# Fitting a helical minibinder to GD16088

The site on GD16088, a protein from the melanogaster group of flies, posed a mixed chemical problem. Its helices carried aromatic and aliphatic side chains alongside polar and charged ones, so a binder had to cover greasy surface without burying a charge that lacked a partner.

Target sequence: MAGQKEEILGCDFEVRGKLPKEAFELFAVVQANTLGLRGFITQVSEEKFKGRLEGEGKVIDAFKKFILAASEFVQAIKEFIIKNLKVIKEYTYKTFEIKVERK

Starting minibinder, 90 residues: SREEERRRDEEGLRIIAKRMIAKLEKYPEEDKEARLLLKIVKEVYETKEYSKYKRKLKRLLRSGKFKDKKIRALAILLLFLLKEMEKYEQ

All structures and binding outcomes here were predicted computationally, and none was measured in an assay. Each step mutated the working design, meaning the best binder so far, and was compared with it.

## Step 1: L to R at position 77, K to E at position 83

R77 and E83 in the binder produced looser predicted binding than the working design. Neither design could be placed reliably on the target, so contacts offered no explanation.

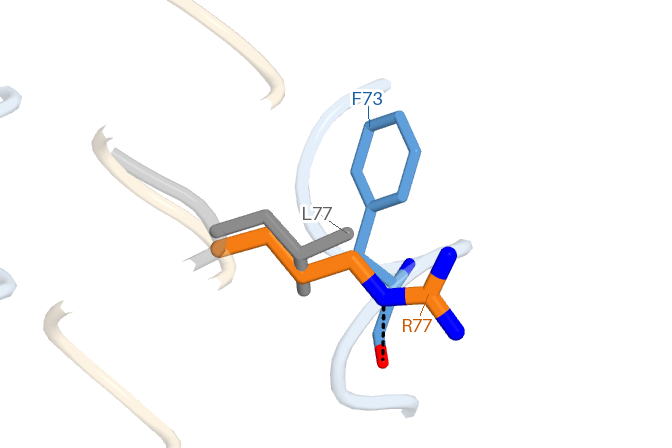
L to R at position 77 near target F73, with the old binder laid onto the new pose (old side chain gray, new orange, target residues blue). These views use one predicted model apiece and draw its polar contacts as dashes; a bond that most other predictions lack is treated as absent in the text.

## Step 2: I to D at position 16, R to W at position 19

For predicted binding, D16 with W19 was detrimental. Binder helix 1 gained an acid and lost a base, but without a dependable pose the cause stayed unknown.

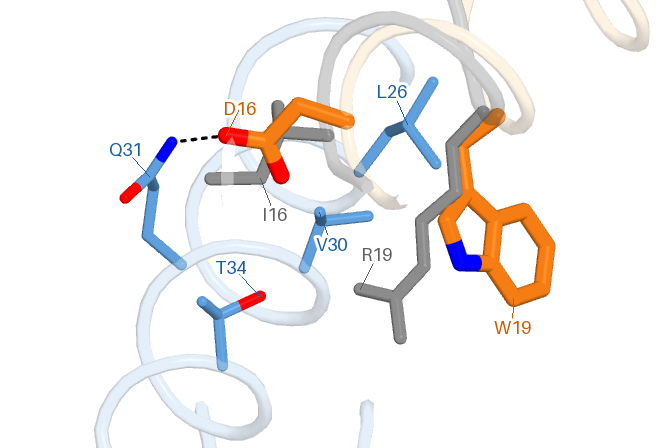
I to D at position 16 and R to W at position 19, overlaid near target L26, V30, Q31 and T34.

## Step 3: I to F at position 16, A to Y at position 73

Introducing F16 and Y73 lowered the binder's predicted affinity. Aromatic bulk on helices 1 and 4 left its placement unresolved.

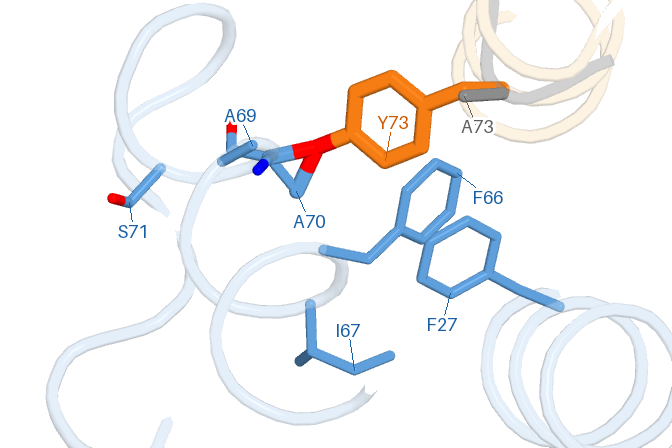
A to Y at position 73, overlaid near target F27, F66 and A70.

## Step 4: R to F at position 19, L to M at position 77

Modelled binding was impaired in the variant carrying F19 and M77. No trustworthy interface emerged, and the two effects could not be separated.

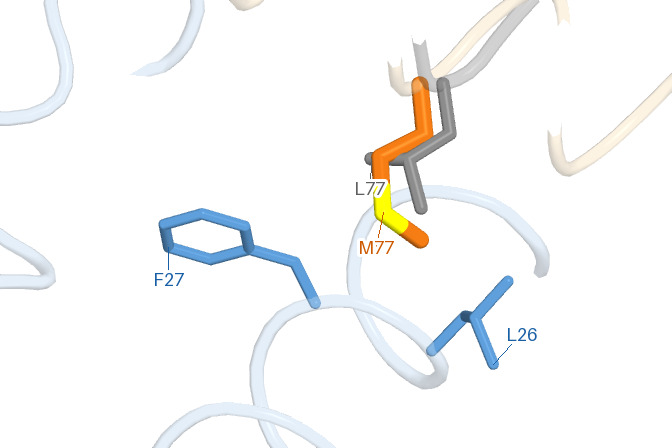
L to M at position 77, overlaid near target L26 and F27.

## Step 5: L to E at position 81

With E81 in the binder, interaction was predicted to be disfavoured. Charging a hydrophobic position on helix 4 may have cost packing, though the pose was too uncertain to tell.

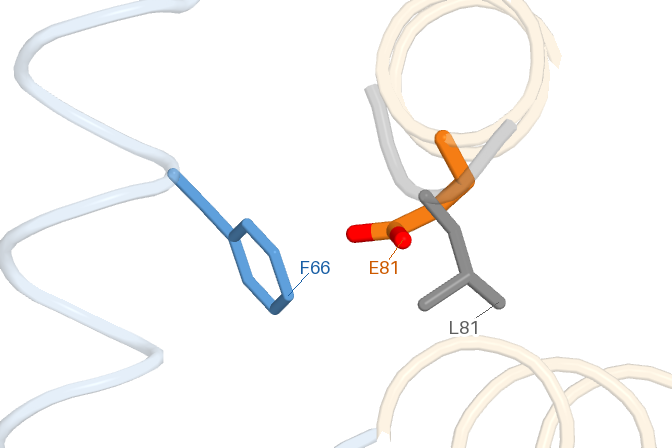
L to E at position 81 near target F66.

## Step 6: A to E at position 73, L to F at position 81

E73 and F81, both on binder helix 4, gave looser computed binding. Again there were no reliable contacts to interpret.

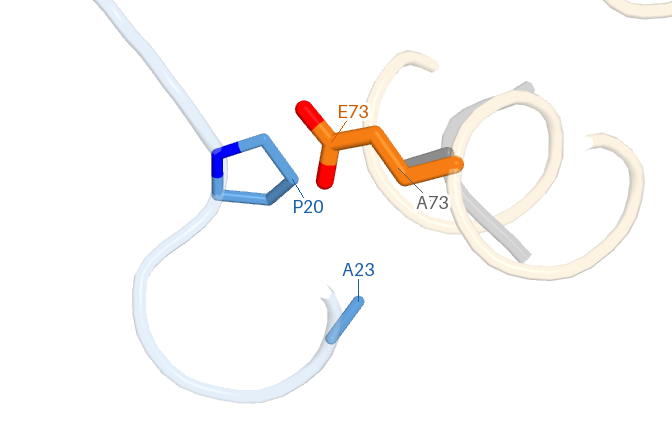
A to E at position 73, overlaid near target P20 and A23.

## Step 7: R to Y at position 19, K to T at position 83

Y19 with T83 was detrimental to predicted binding. The binder shed two positive charges and still had no settled placement. The starting sequence remained the working design.

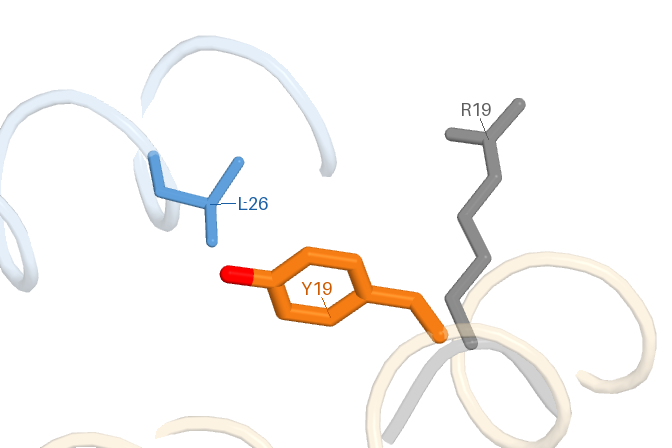
R to Y at position 19, overlaid near target L26.

## Step 8: R to E at position 8, L to M at position 77

Introducing E8 and M77 raised the binder's predicted affinity, and both were carried forward. A well-defined pose now appeared, with M77 on helix 4 lying against target Q31, T34, L35 and F66, a partly greasy surface suited to a flexible nonpolar chain.

Binder E8, on helix 1, made no lasting target contact, although its charge reversal could have acted through longer-range electrostatics. M77 had also been in the losing pair of step 4, and neither mutation could be credited alone.

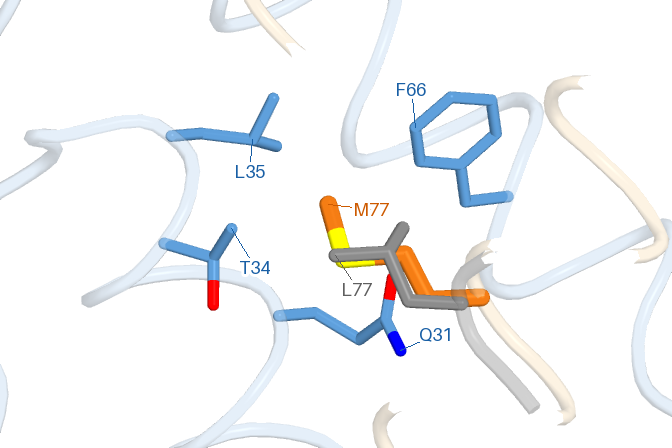
L to M at position 77 near target Q31, T34, L35 and F66.

## Step 9: M to L at position 77, F to V at position 80

Predicted binding was greatly improved with L77 and V80, and this variant became the working design. The restored leucine kept target Q31, T34 and F66 but gave up L35. Binder V80 covered target F66, A69 and A70 as the phenylalanine had, without reaching F73.

Elsewhere, binder R62 met target F73, binder I76 met target V74, and binder K69 formed a salt bridge with target E22. A smaller residue at position 80 may have let helix 4 seat better, but the two mutations were not separated.

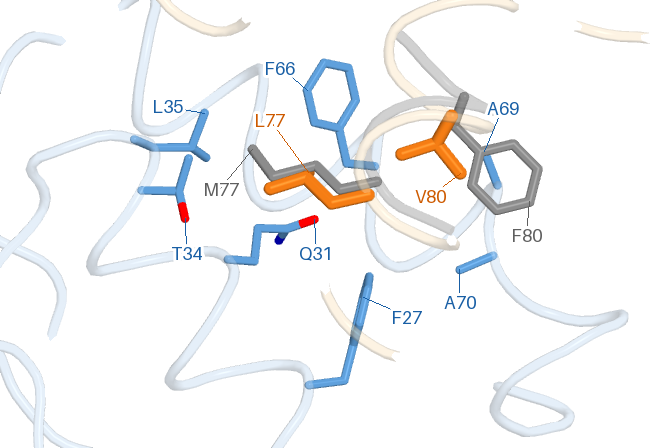
M to L at position 77 and F to V at position 80 near target Q31, T34, F66, A69 and A70.

## Step 10: A to V at position 73, I to V at position 76

Under V73 and V76, the modelled interaction was strongly disfavoured. Binder position 73 still touched target F27 and V30, while position 76 kept target F27 but traded F73 and V74 for E72. On binder helix 3, L61 and R62 both left target F73, and R62 lost its salt bridge to target E72. One or both valines apparently shifted the fit.

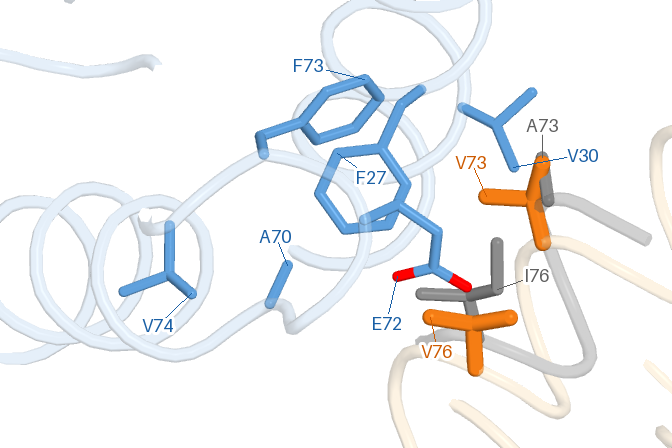
A to V at position 73 and I to V at position 76 near target F27, V30, E72 and F73.

## Step 11: I to V at position 76

V76 alone produced predicted binding about equivalent to the working design's and was not kept. The shorter side chain held target F27 and F73 but released V74. Binder K69 lost its bridge to target E22, and binder E84 left target F66, at little apparent cost. This implicated binder V73, alone or in combination, in the previous step's large loss.

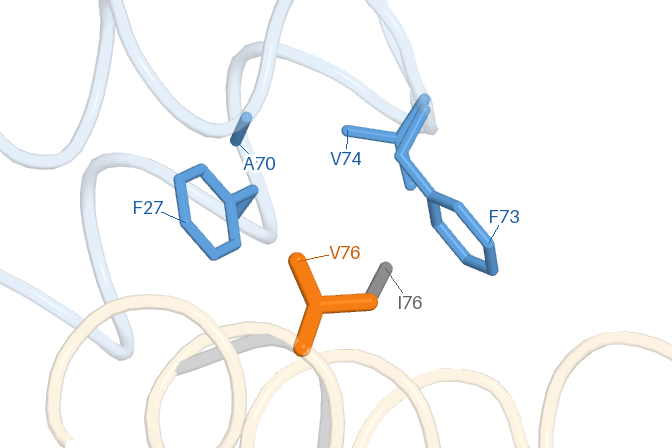
I to V at position 76 near target F27, A70, F73 and V74.

## Step 12: I to Y at position 16, R to Y at position 72

For computed binding, Y16 with Y72 was highly detrimental. Binder Y16 kept target L35 and added V59, but binder Y72 only grazed target F73, whose backbone the arginine had hydrogen-bonded. Binder R62, I76 and E84 also lost packing contacts, and a new salt bridge from binder K83 to target E72 evidently did not compensate. The missing hydrogen bond was a plausible cause, though either tyrosine could have contributed.

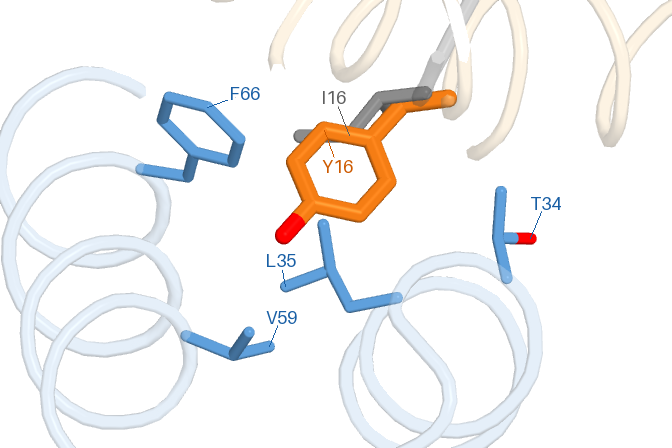
I to Y at position 16 near target T34, L35, V59 and F66.

## Step 13: L to F at position 79

Introducing F79 into binder helix 4 raised predicted affinity, and the mutation was kept. Like the leucine, it rested against target F73, and a ring probably offered that aromatic side chain a broader partner. Binder K58 gained a salt bridge with target E72, while binder E84 lost contact with target F66.

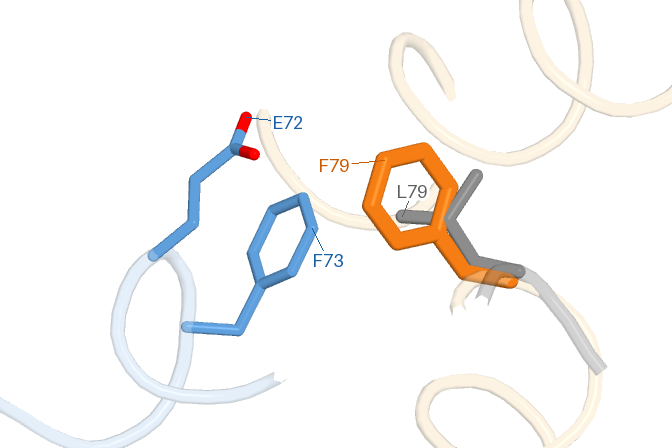
L to F at position 79 near target E72 and F73.

## Step 14: R to M at position 19, L to S at position 77

Predicted binding was severely impaired with M19 and S77. Binder R19 had lain against target T34 and hydrogen-bonded to the backbone of T34 and L35, while binder L77 had covered target Q31, T34 and F66. The variant could no longer be placed reliably. Methionine cannot donate those bonds and serine offers little nonpolar surface, so either might have been responsible.

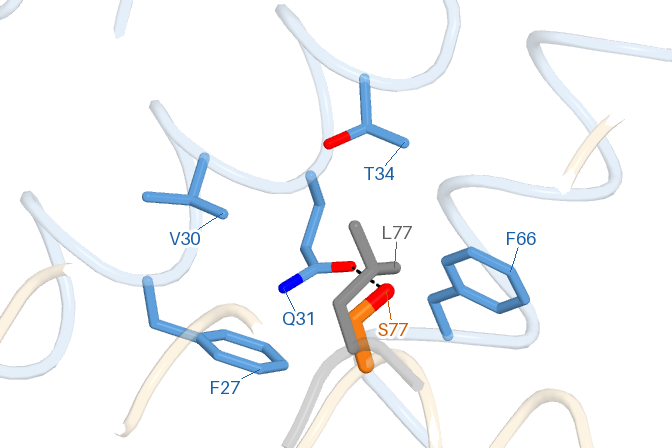
L to S at position 77 near target Q31, T34 and F66.

## Step 15: L to I at position 61, A to I at position 73

With I61 and I73, interaction was predicted to be strongly disfavoured. Binder I61 retained target F73, and binder I73 added target L26 to F27 and V30. However, binder K69 lost its bridge to target E22, and binder R72 lost its bond to the target F73 backbone. Bulk at position 73 may have wedged the helices apart, although I61 was not tested alone.

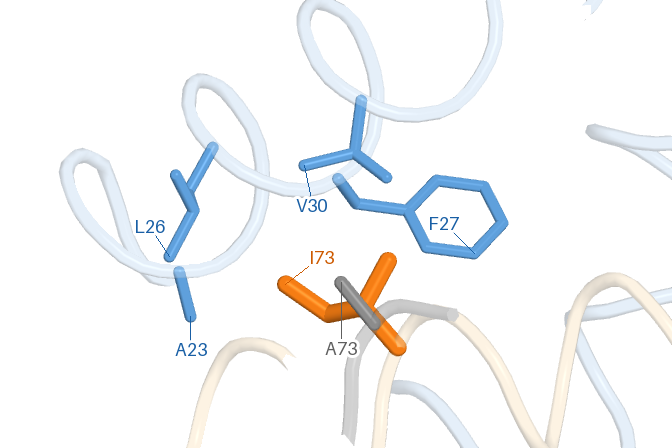
A to I at position 73 near target A23, L26, F27 and V30.

## Step 16: V to W at position 80

W80 in the binder produced much looser modelled binding. It kept target F66 and A69 but lost A70. Binder M20, K69 and K70 picked up target T34, L26 and V30 respectively, while binder R62 left target F73 and the bridge to target E22 broke. The large ring probably displaced the binder, consistent with the gain when F80 was replaced in step 9.

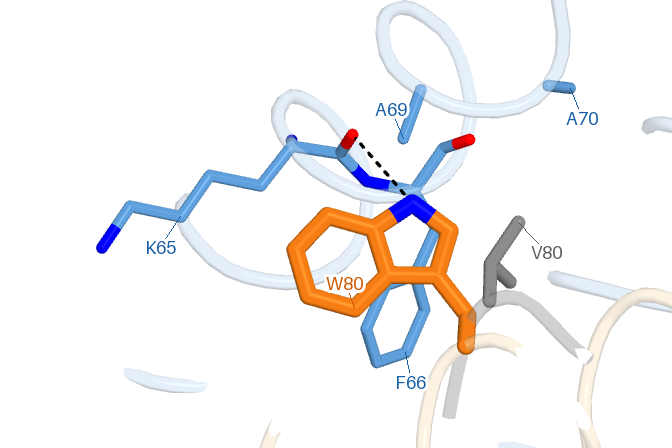
V to W at position 80 near target K65, F66, A69 and A70.

## Step 17: A to M at position 73

M73 was highly detrimental to predicted binding. The binder's alanine had sat against target F27 and V30, whereas methionine left no dependable pose. Since both are nonpolar, size was the likely problem.

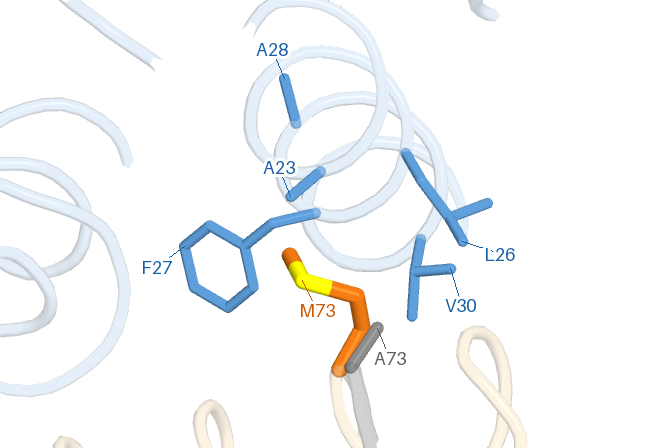
A to M at position 73, laid onto the earlier pose near target L26, F27 and V30.

## Step 18: A to E at position 73

Introducing E73 sharply lowered the binder's predicted affinity. Its placement again became uncertain. Glutamate would have brought both bulk and charge to the space beside target F27 and V30, which seemed to fit little more than a methyl group.

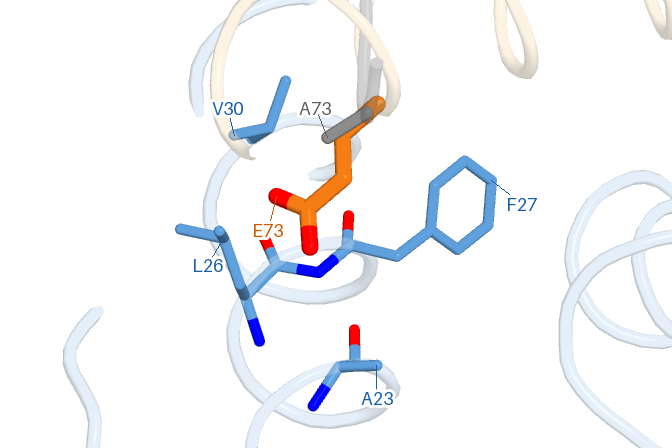
A to E at position 73, laid onto the earlier pose near target L26, F27 and V30.

## Step 19: L to K at position 74, L to I at position 81

Once K74 and I81 were in the binder, predicted affinity was lower. They touched target V30 and F66 respectively, just as the leucines had, so the contacts did not explain the loss. A charge beside valine, or altered branching against the ring, may have fitted less well.

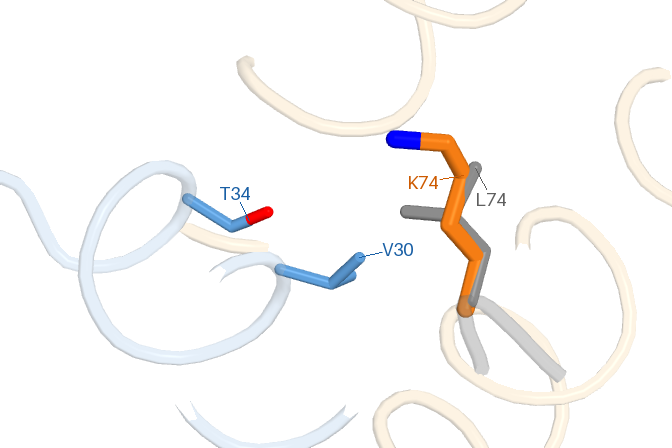
L to K at position 74 near target V30 and T34.

## The resulting design

The best design came from step 13 and was predicted to bind far better than the start, with a confidently modelled interface. It carried R to E at position 8, L to F at position 79 and F to V at position 80.

Final sequence: SREEERREDEEGLRIIAKRMIAKLEKYPEEDKEARLLLKIVKEVYETKEYSKYKRKLKRLLRSGKFKDKKIRALAILLFVLLKEMEKYEQ

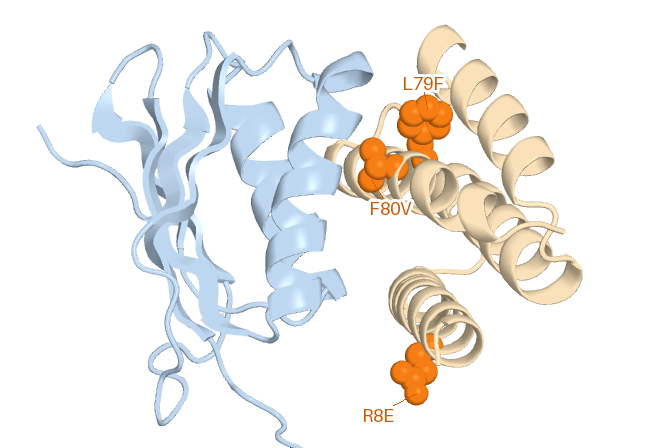
The final complex, with the target pale blue, the binder pale orange and side chains that differ from the start as orange spheres.

## What the target wanted from a binder

The predictions favoured a closely fitted nonpolar face on binder helix 4: tiny A73 against target F27 and V30, compact V80 over target F66, A69 and A70, and aromatic F79 beside target F73. Leucines at binder positions 74, 77 and 81 completed that face, and position 76 accepted isoleucine or valine.

Around it, the favoured design used R19 and R72 to hydrogen-bond to the target backbone. Salt bridges joined binder K58 and R62 to target E72, binder K69 to target E22, binder D9 to target K58, and binder E84 to target K65, though none was tested individually.

The clearest things to avoid were residues larger than alanine at binder position 73 and a bulky ring at position 80. On less direct evidence, the predictions also disfavoured polar or charged replacements for those three leucines and the loss of either backbone-binding arginine.